# Reading the interface of a minibinder against Armadillo repeat-containing protein 6

A methionine on a helix near the target's N-terminus sits at the heart of this site, with side chains from two binder helices gathered around it. The target is Armadillo repeat-containing protein 6 from Aspidochirotida, possibly a single domain of it, and the binder is an 88-residue minibinder.

Target sequence: MSNQLMMKQIISMTKAIAGNDNVKVAIVSVGGVPLILQALQTHIRVAQVGEAGCSALAAISLRNPKNANAIMSCGAAEIIVQVMSVHPQKPGVQKAACMAVRNLVARSREYCQCFIEAGAETLIRQAMPLPDCSDLAKAALRDLECQVELKELWKGEKNPLTIP

Starting binder sequence: SDPYPLLIAVLEAISKHMKFKEETQLFIELIKSVDDSDDDDELEEDIDDLEDDFEESNFFAFDDDDDFDADLIRIFREILRDFKEERR

All the structures and outcomes here are computed predictions, and none is a bench measurement.

That methionine is the target's M13, part of a greasy surface that includes M6, I10, I17, I27 and L35. Binder helix 1 lies along this surface, presenting P3, L6, L7, V10, A13 and I14. Binder helix 4 surrounds the methionine with L72, I75, F76 and I79 and also reaches the target's polar Q9 and S12. Each mutant is compared with the parent, meaning the best design up to that point.

## E to L at position 86

Binder E86, near the end of helix 4, only grazes target N3 and M6. What the swap to leucine does to predicted binding is essentially nothing, so the parent stays. L86 brushes target S2 and M6, and elsewhere binder F68 meets target I17. The position is probably too peripheral to bury a leucine usefully.

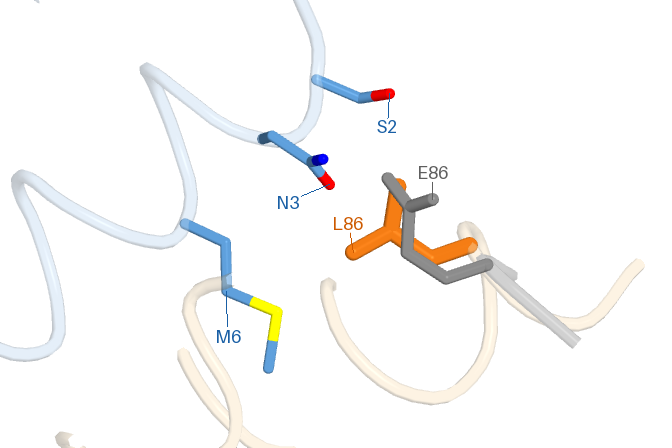
E to L at position 86, with the old side chain gray, the new one orange, and target S2, N3 and M6 blue. The close-ups each come from a single predicted structure, whose polar contacts are dashed; some don't hold up in repeat predictions, and the text doesn't count them.

## L to N at position 7

Binder L7, on helix 1, rests against target I10. If asparagine is engineered in here, the target is expected to find the binder a looser partner. The mutant has no reliable docked arrangement to inspect, but a polar amide is plausibly a poor substitute for leucine against an isoleucine.

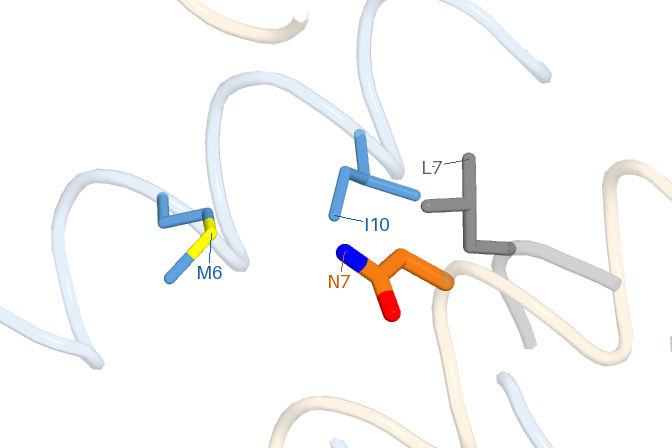
L to N at position 7, near target M6 and I10.

## L to P at position 7

The same leucine, lying against target I10, now becomes proline. This swap is worth a look, because it impairs modelled binding. The binder's placement is uncertain. Proline lacks the backbone NH that a helix uses for hydrogen bonding, so it may disturb helix 1 as well as giving up leucine's fit.

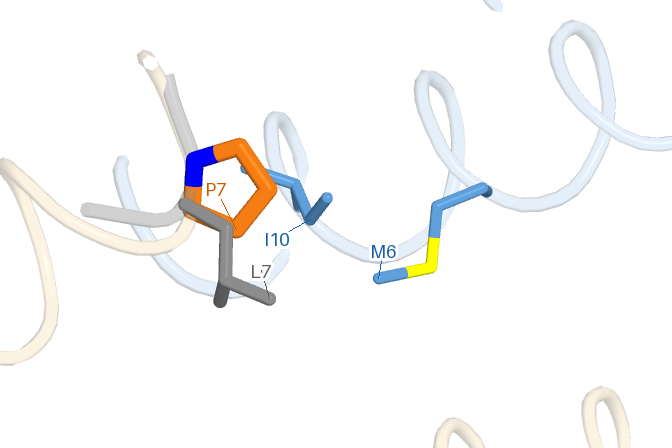
L to P at position 7, near target M6 and I10.

## A to W at position 9

Binder A9, on helix 1, makes glancing contact with target V30 and L35. It would seem that tryptophan leaves predicted affinity lower. No dependable complex emerges, and my guess is that the indole needs more room than this gap offers.

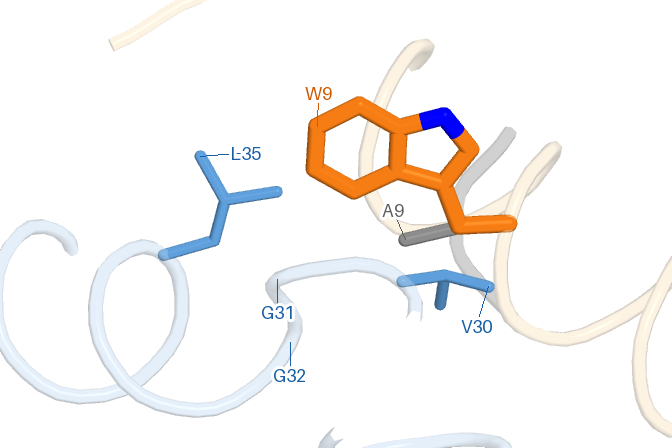
A to W at position 9, facing target V30, G31, G32 and L35.

## V to F at position 10

Binder V10 sits on helix 1 against target M13 and T14. With phenylalanine, computed affinity shows a decline from the parent. The new contacts cannot be assigned with confidence, but a large ring in the middle of the interface probably holds the helices apart.

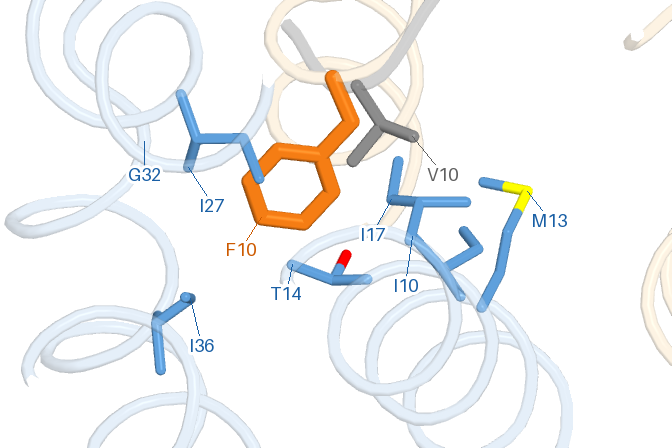
V to F at position 10, among target I10, M13, T14, I17, I27 and I36.

## H to N at position 17

Binder H17, at the far end of helix 1, leans on target N22. The swap to asparagine yields a binder predicted to be equivalent to the parent and is not kept. N17 has no persistent contact with the target, which suggests that the histidine's contact contributes little.

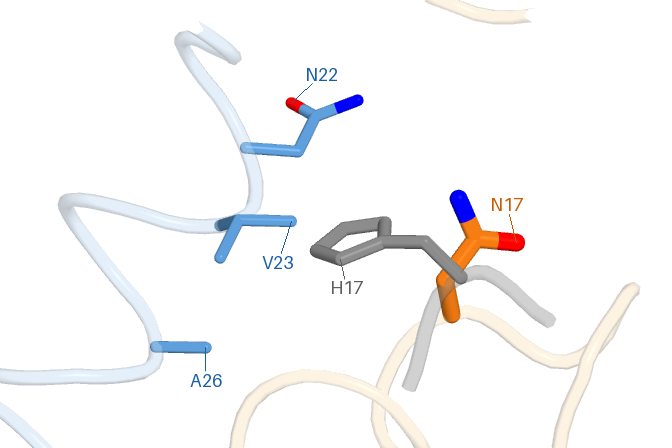
H to N at position 17, near target N22, V23 and A26.

## E to S at position 78

Binder E78, on helix 4, lies against target Q9 and hydrogen-bonds to it. Serine does essentially nothing to computed binding, and the parent stands. S78 loses the hydrogen bond and only skims the glutamine. Such a bond may be worth little when water can take its place.

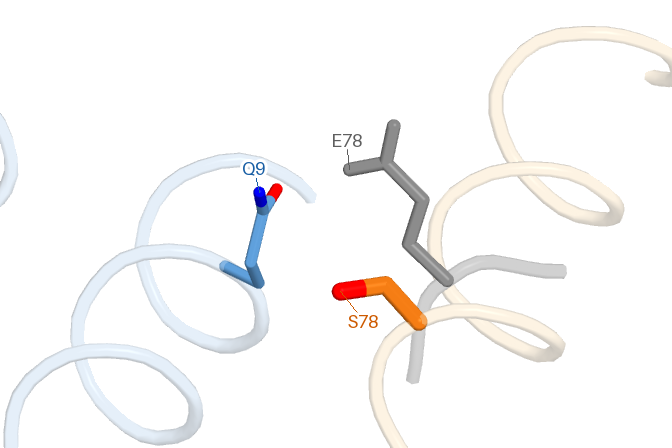
E to S at position 78, beside target Q9.

## L to V at position 7

Binder L7, the neighbour of target I10, is swapped for valine. The target is predicted to find this mutant a looser partner, and no well-defined binding mode emerges. Valine is shorter, branched at the beta carbon and less comfortable in a helix, so hydrophobicity alone seems insufficient here.

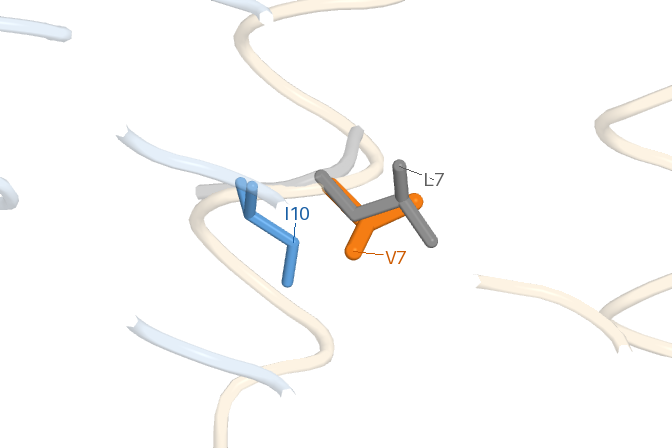
L to V at position 7, beside target I10.

## A to V at position 13

Binder A13, on helix 1, touches target A26 and I27. The valine swap is worth a look, because it improves predicted binding, and this mutant becomes the parent.

V13 keeps the alanine's partners and also reaches target V23 and V30, probably filling a nonpolar hollow that a methyl group leaves partly empty. Its surroundings shift too: binder I14 meets target M13, binder M18 and F68 meet target I17, and binder H17 leaves target N22.

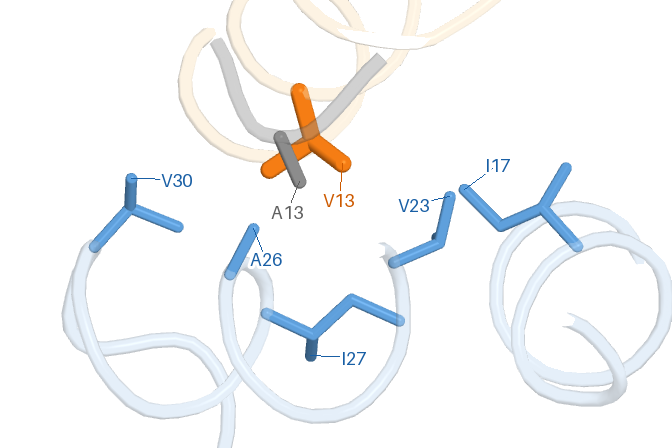
A to V at position 13, among target I17, V23, A26, I27 and V30.

## I to H at position 75

In this parent, binder I75 on helix 4 lies against target M13. It would seem that histidine leaves modelled affinity higher, and H75 is carried forward along with V13.

The ring contacts both S12 and M13 of the target, while binder V10 loses touch with that methionine. Histidine may suit this boundary between polar and greasy surface, since it has a flat face for packing and nitrogens for polar neighbours.

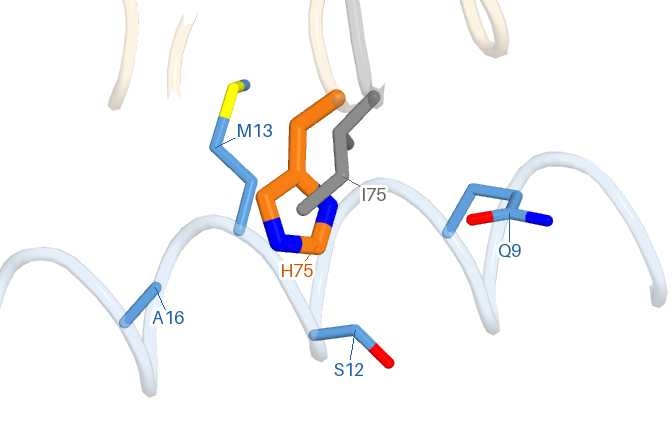
I to H at position 75, near target Q9, S12, M13 and A16.

## L to A at position 7

Binder L7, still against target I10, is trimmed to alanine. Predicted affinity shows a steep decline from the parent. Yet A7 still touches that isoleucine, and binder V10 and F83 gain contacts with target M13 and M6, respectively. The contacts alone do not explain the drop, though the lost bulk may leave the interface poorly filled.

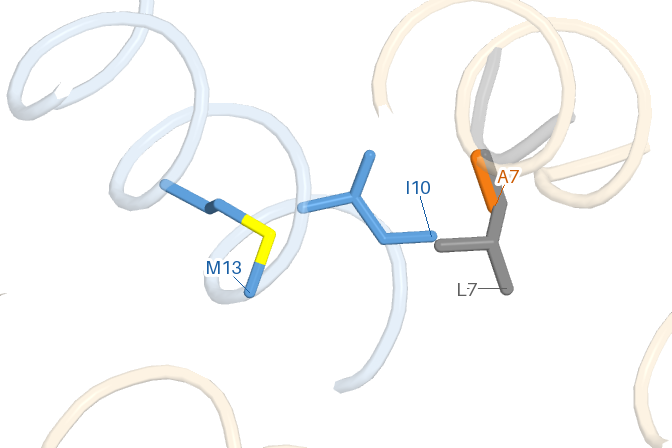
L to A at position 7, near target I10 and M13.

## E to K at position 78

Binder E78 rests on target Q9, and lysine reverses its charge. The swap yields a binder computed to match the parent, so glutamate stays. K78 makes only passing contact with the glutamine. Taken with the serine result, this suggests that charge matters little here.

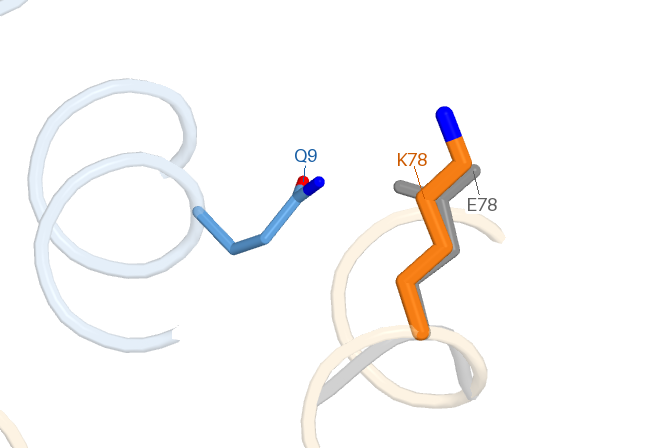
E to K at position 78, beside target Q9.

## V to S at position 13

Binder V13 nestles among target V23, A26, I27 and V30. What serine does to predicted binding is reduce it sharply.

S13 keeps target A26 and I27 and hydrogen-bonds to the backbone of the latter, but no longer reaches either valine. Binder A9 and I14 lose target V30 and M13, respectively. Binder V10 regains the methionine, and binder H17 moves from target A26 to N22 and V23. The hydrogen bond apparently cannot repay the lost nonpolar packing and the cost of burying a hydroxyl.

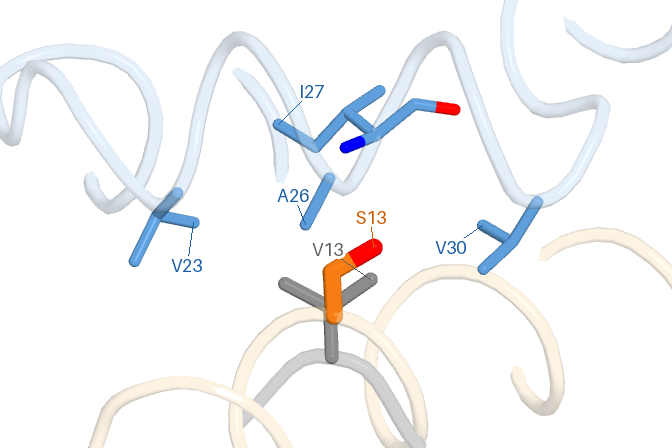
V to S at position 13, among target V23, A26, I27 and V30.

## Y to F at position 4

Binder Y4, early in helix 1, lies against target M6. With phenylalanine engineered in, the target is expected to find the binder an unchanged partner, and tyrosine stays. F4 makes the same contact, so the hydroxyl looks dispensable.

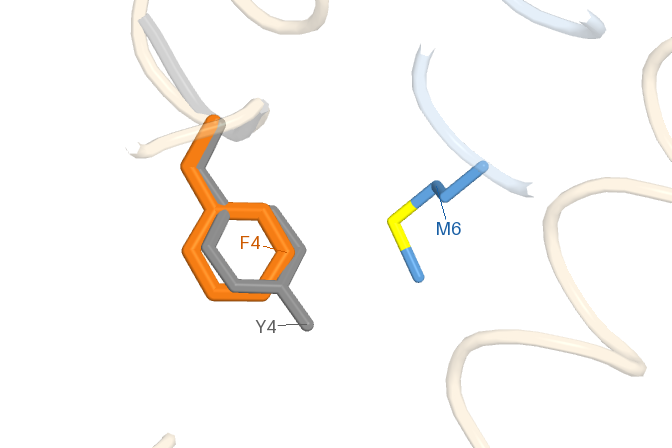
Y to F at position 4, beside target M6.

## L to F at position 7

Here phenylalanine replaces binder L7 against target I10. The swap is worth a look, because it severely impairs computed binding. F7 touches target I10 and M13, while binder I14 loses its contact with that methionine. The rigid ring may upset the surrounding packing, consistent with a space shaped for leucine.

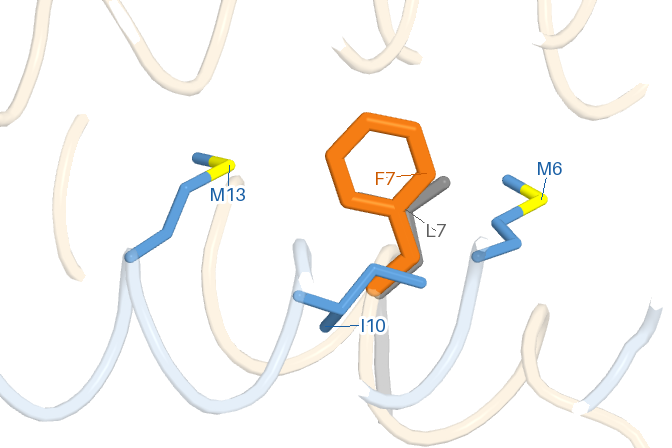
L to F at position 7, near target M6, I10 and M13.

## L to E at position 72

Binder L72, on helix 4, presses against target M13. It would seem that glutamate leaves predicted affinity far lower. The mutant cannot be placed reliably on the target, and the likely cost is stripping water from a carboxylate next to a nonpolar surface.

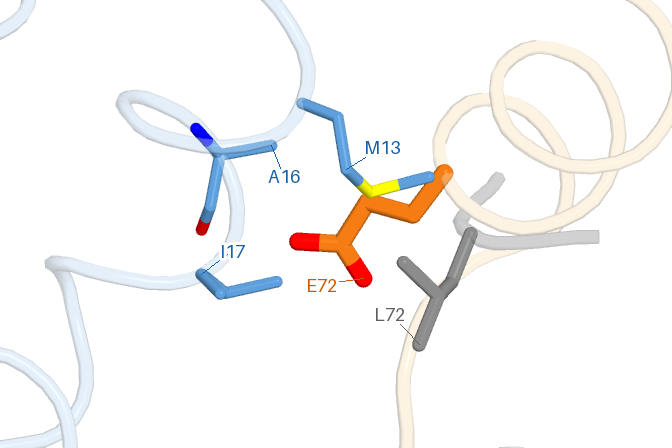
L to E at position 72, near target M13, A16 and I17.

## D to L at position 82

Binder D82, on helix 4, sits against target M6. With leucine, computed affinity shows an improvement over the parent, and the swap is carried forward.

L82 contacts both L5 and M6 of the target. Binder I79 also gains target M6, while binder F68 loses target I17. Leucine probably covers this greasy patch better than a short, charged aspartate, and it may also steady the helix.

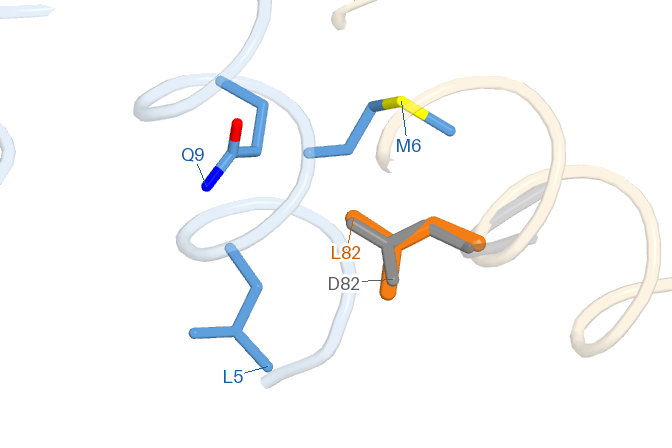
D to L at position 82, near target L5, M6 and Q9.

## D to K at position 36

Binder D36, on helix 2, makes no lasting contact with the target. The swap to lysine yields a binder predicted to equal the parent and is not kept. K36 is likewise away from the interface, which probably explains why its charge makes no difference.

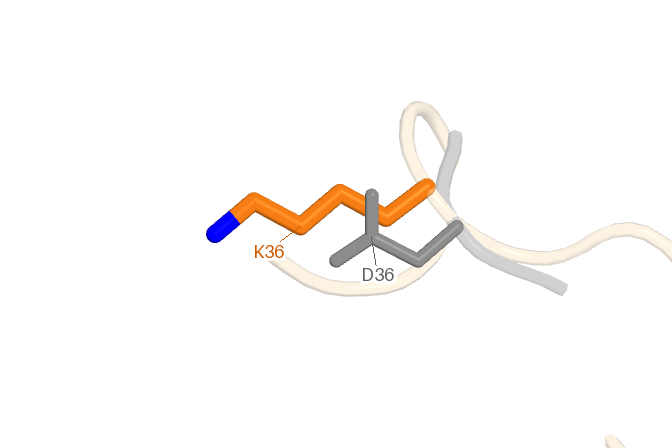
D to K at position 36, with no target residue close enough to be drawn.

## The resulting design

The best design carries A to V at position 13, I to H at position 75 and D to L at position 82. It is predicted to bind far better than the starting binder, and its interface is modelled with confidence.

Final binder sequence: SDPYPLLIAVLEVISKHMKFKEETQLFIELIKSVDDSDDDDELEEDIDDLEDDFEESNFFAFDDDDDFDADLIRHFREILRLFKEERR

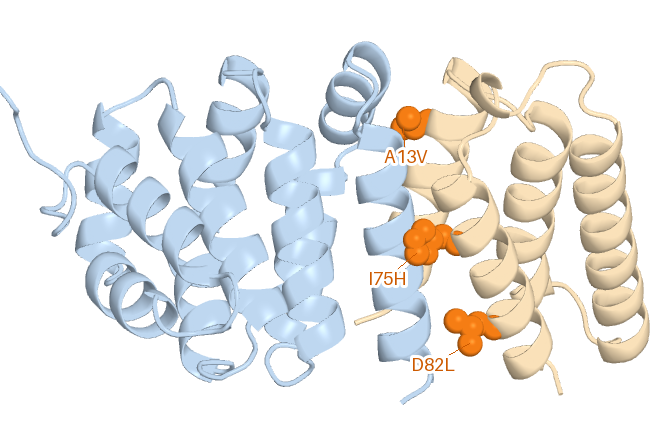
The whole final complex, with the target pale blue, the binder pale orange and the side chains that differ from the start as orange spheres.

## What this target wants from a binder

The predictions favor closely fitted nonpolar side chains on two binder helices. On helix 1, they favor leucine at position 7 against target I10, where every replacement tried fares worse, and valine at position 13 among target V23, A26, I27 and V30. On helix 4, they favor leucine at position 72 against target M13 and I17, and leucine at position 82 over target L5 and M6. Histidine suits position 75, where it touches target S12 and M13 and, in the final complex, hydrogen-bonds to target Q9. Binder P3, L6, I14, F76 and I79 also line the interface, although their preferences are untested.

Binder positions 4, 17, 36, 78 and 86 tolerate the swaps tried without any predicted gain. The predictions argue against large aromatic rings at positions 7, 9 and 10, against shortening the side chain or introducing proline at position 7, and against polar or charged groups at positions 7, 13 and 72.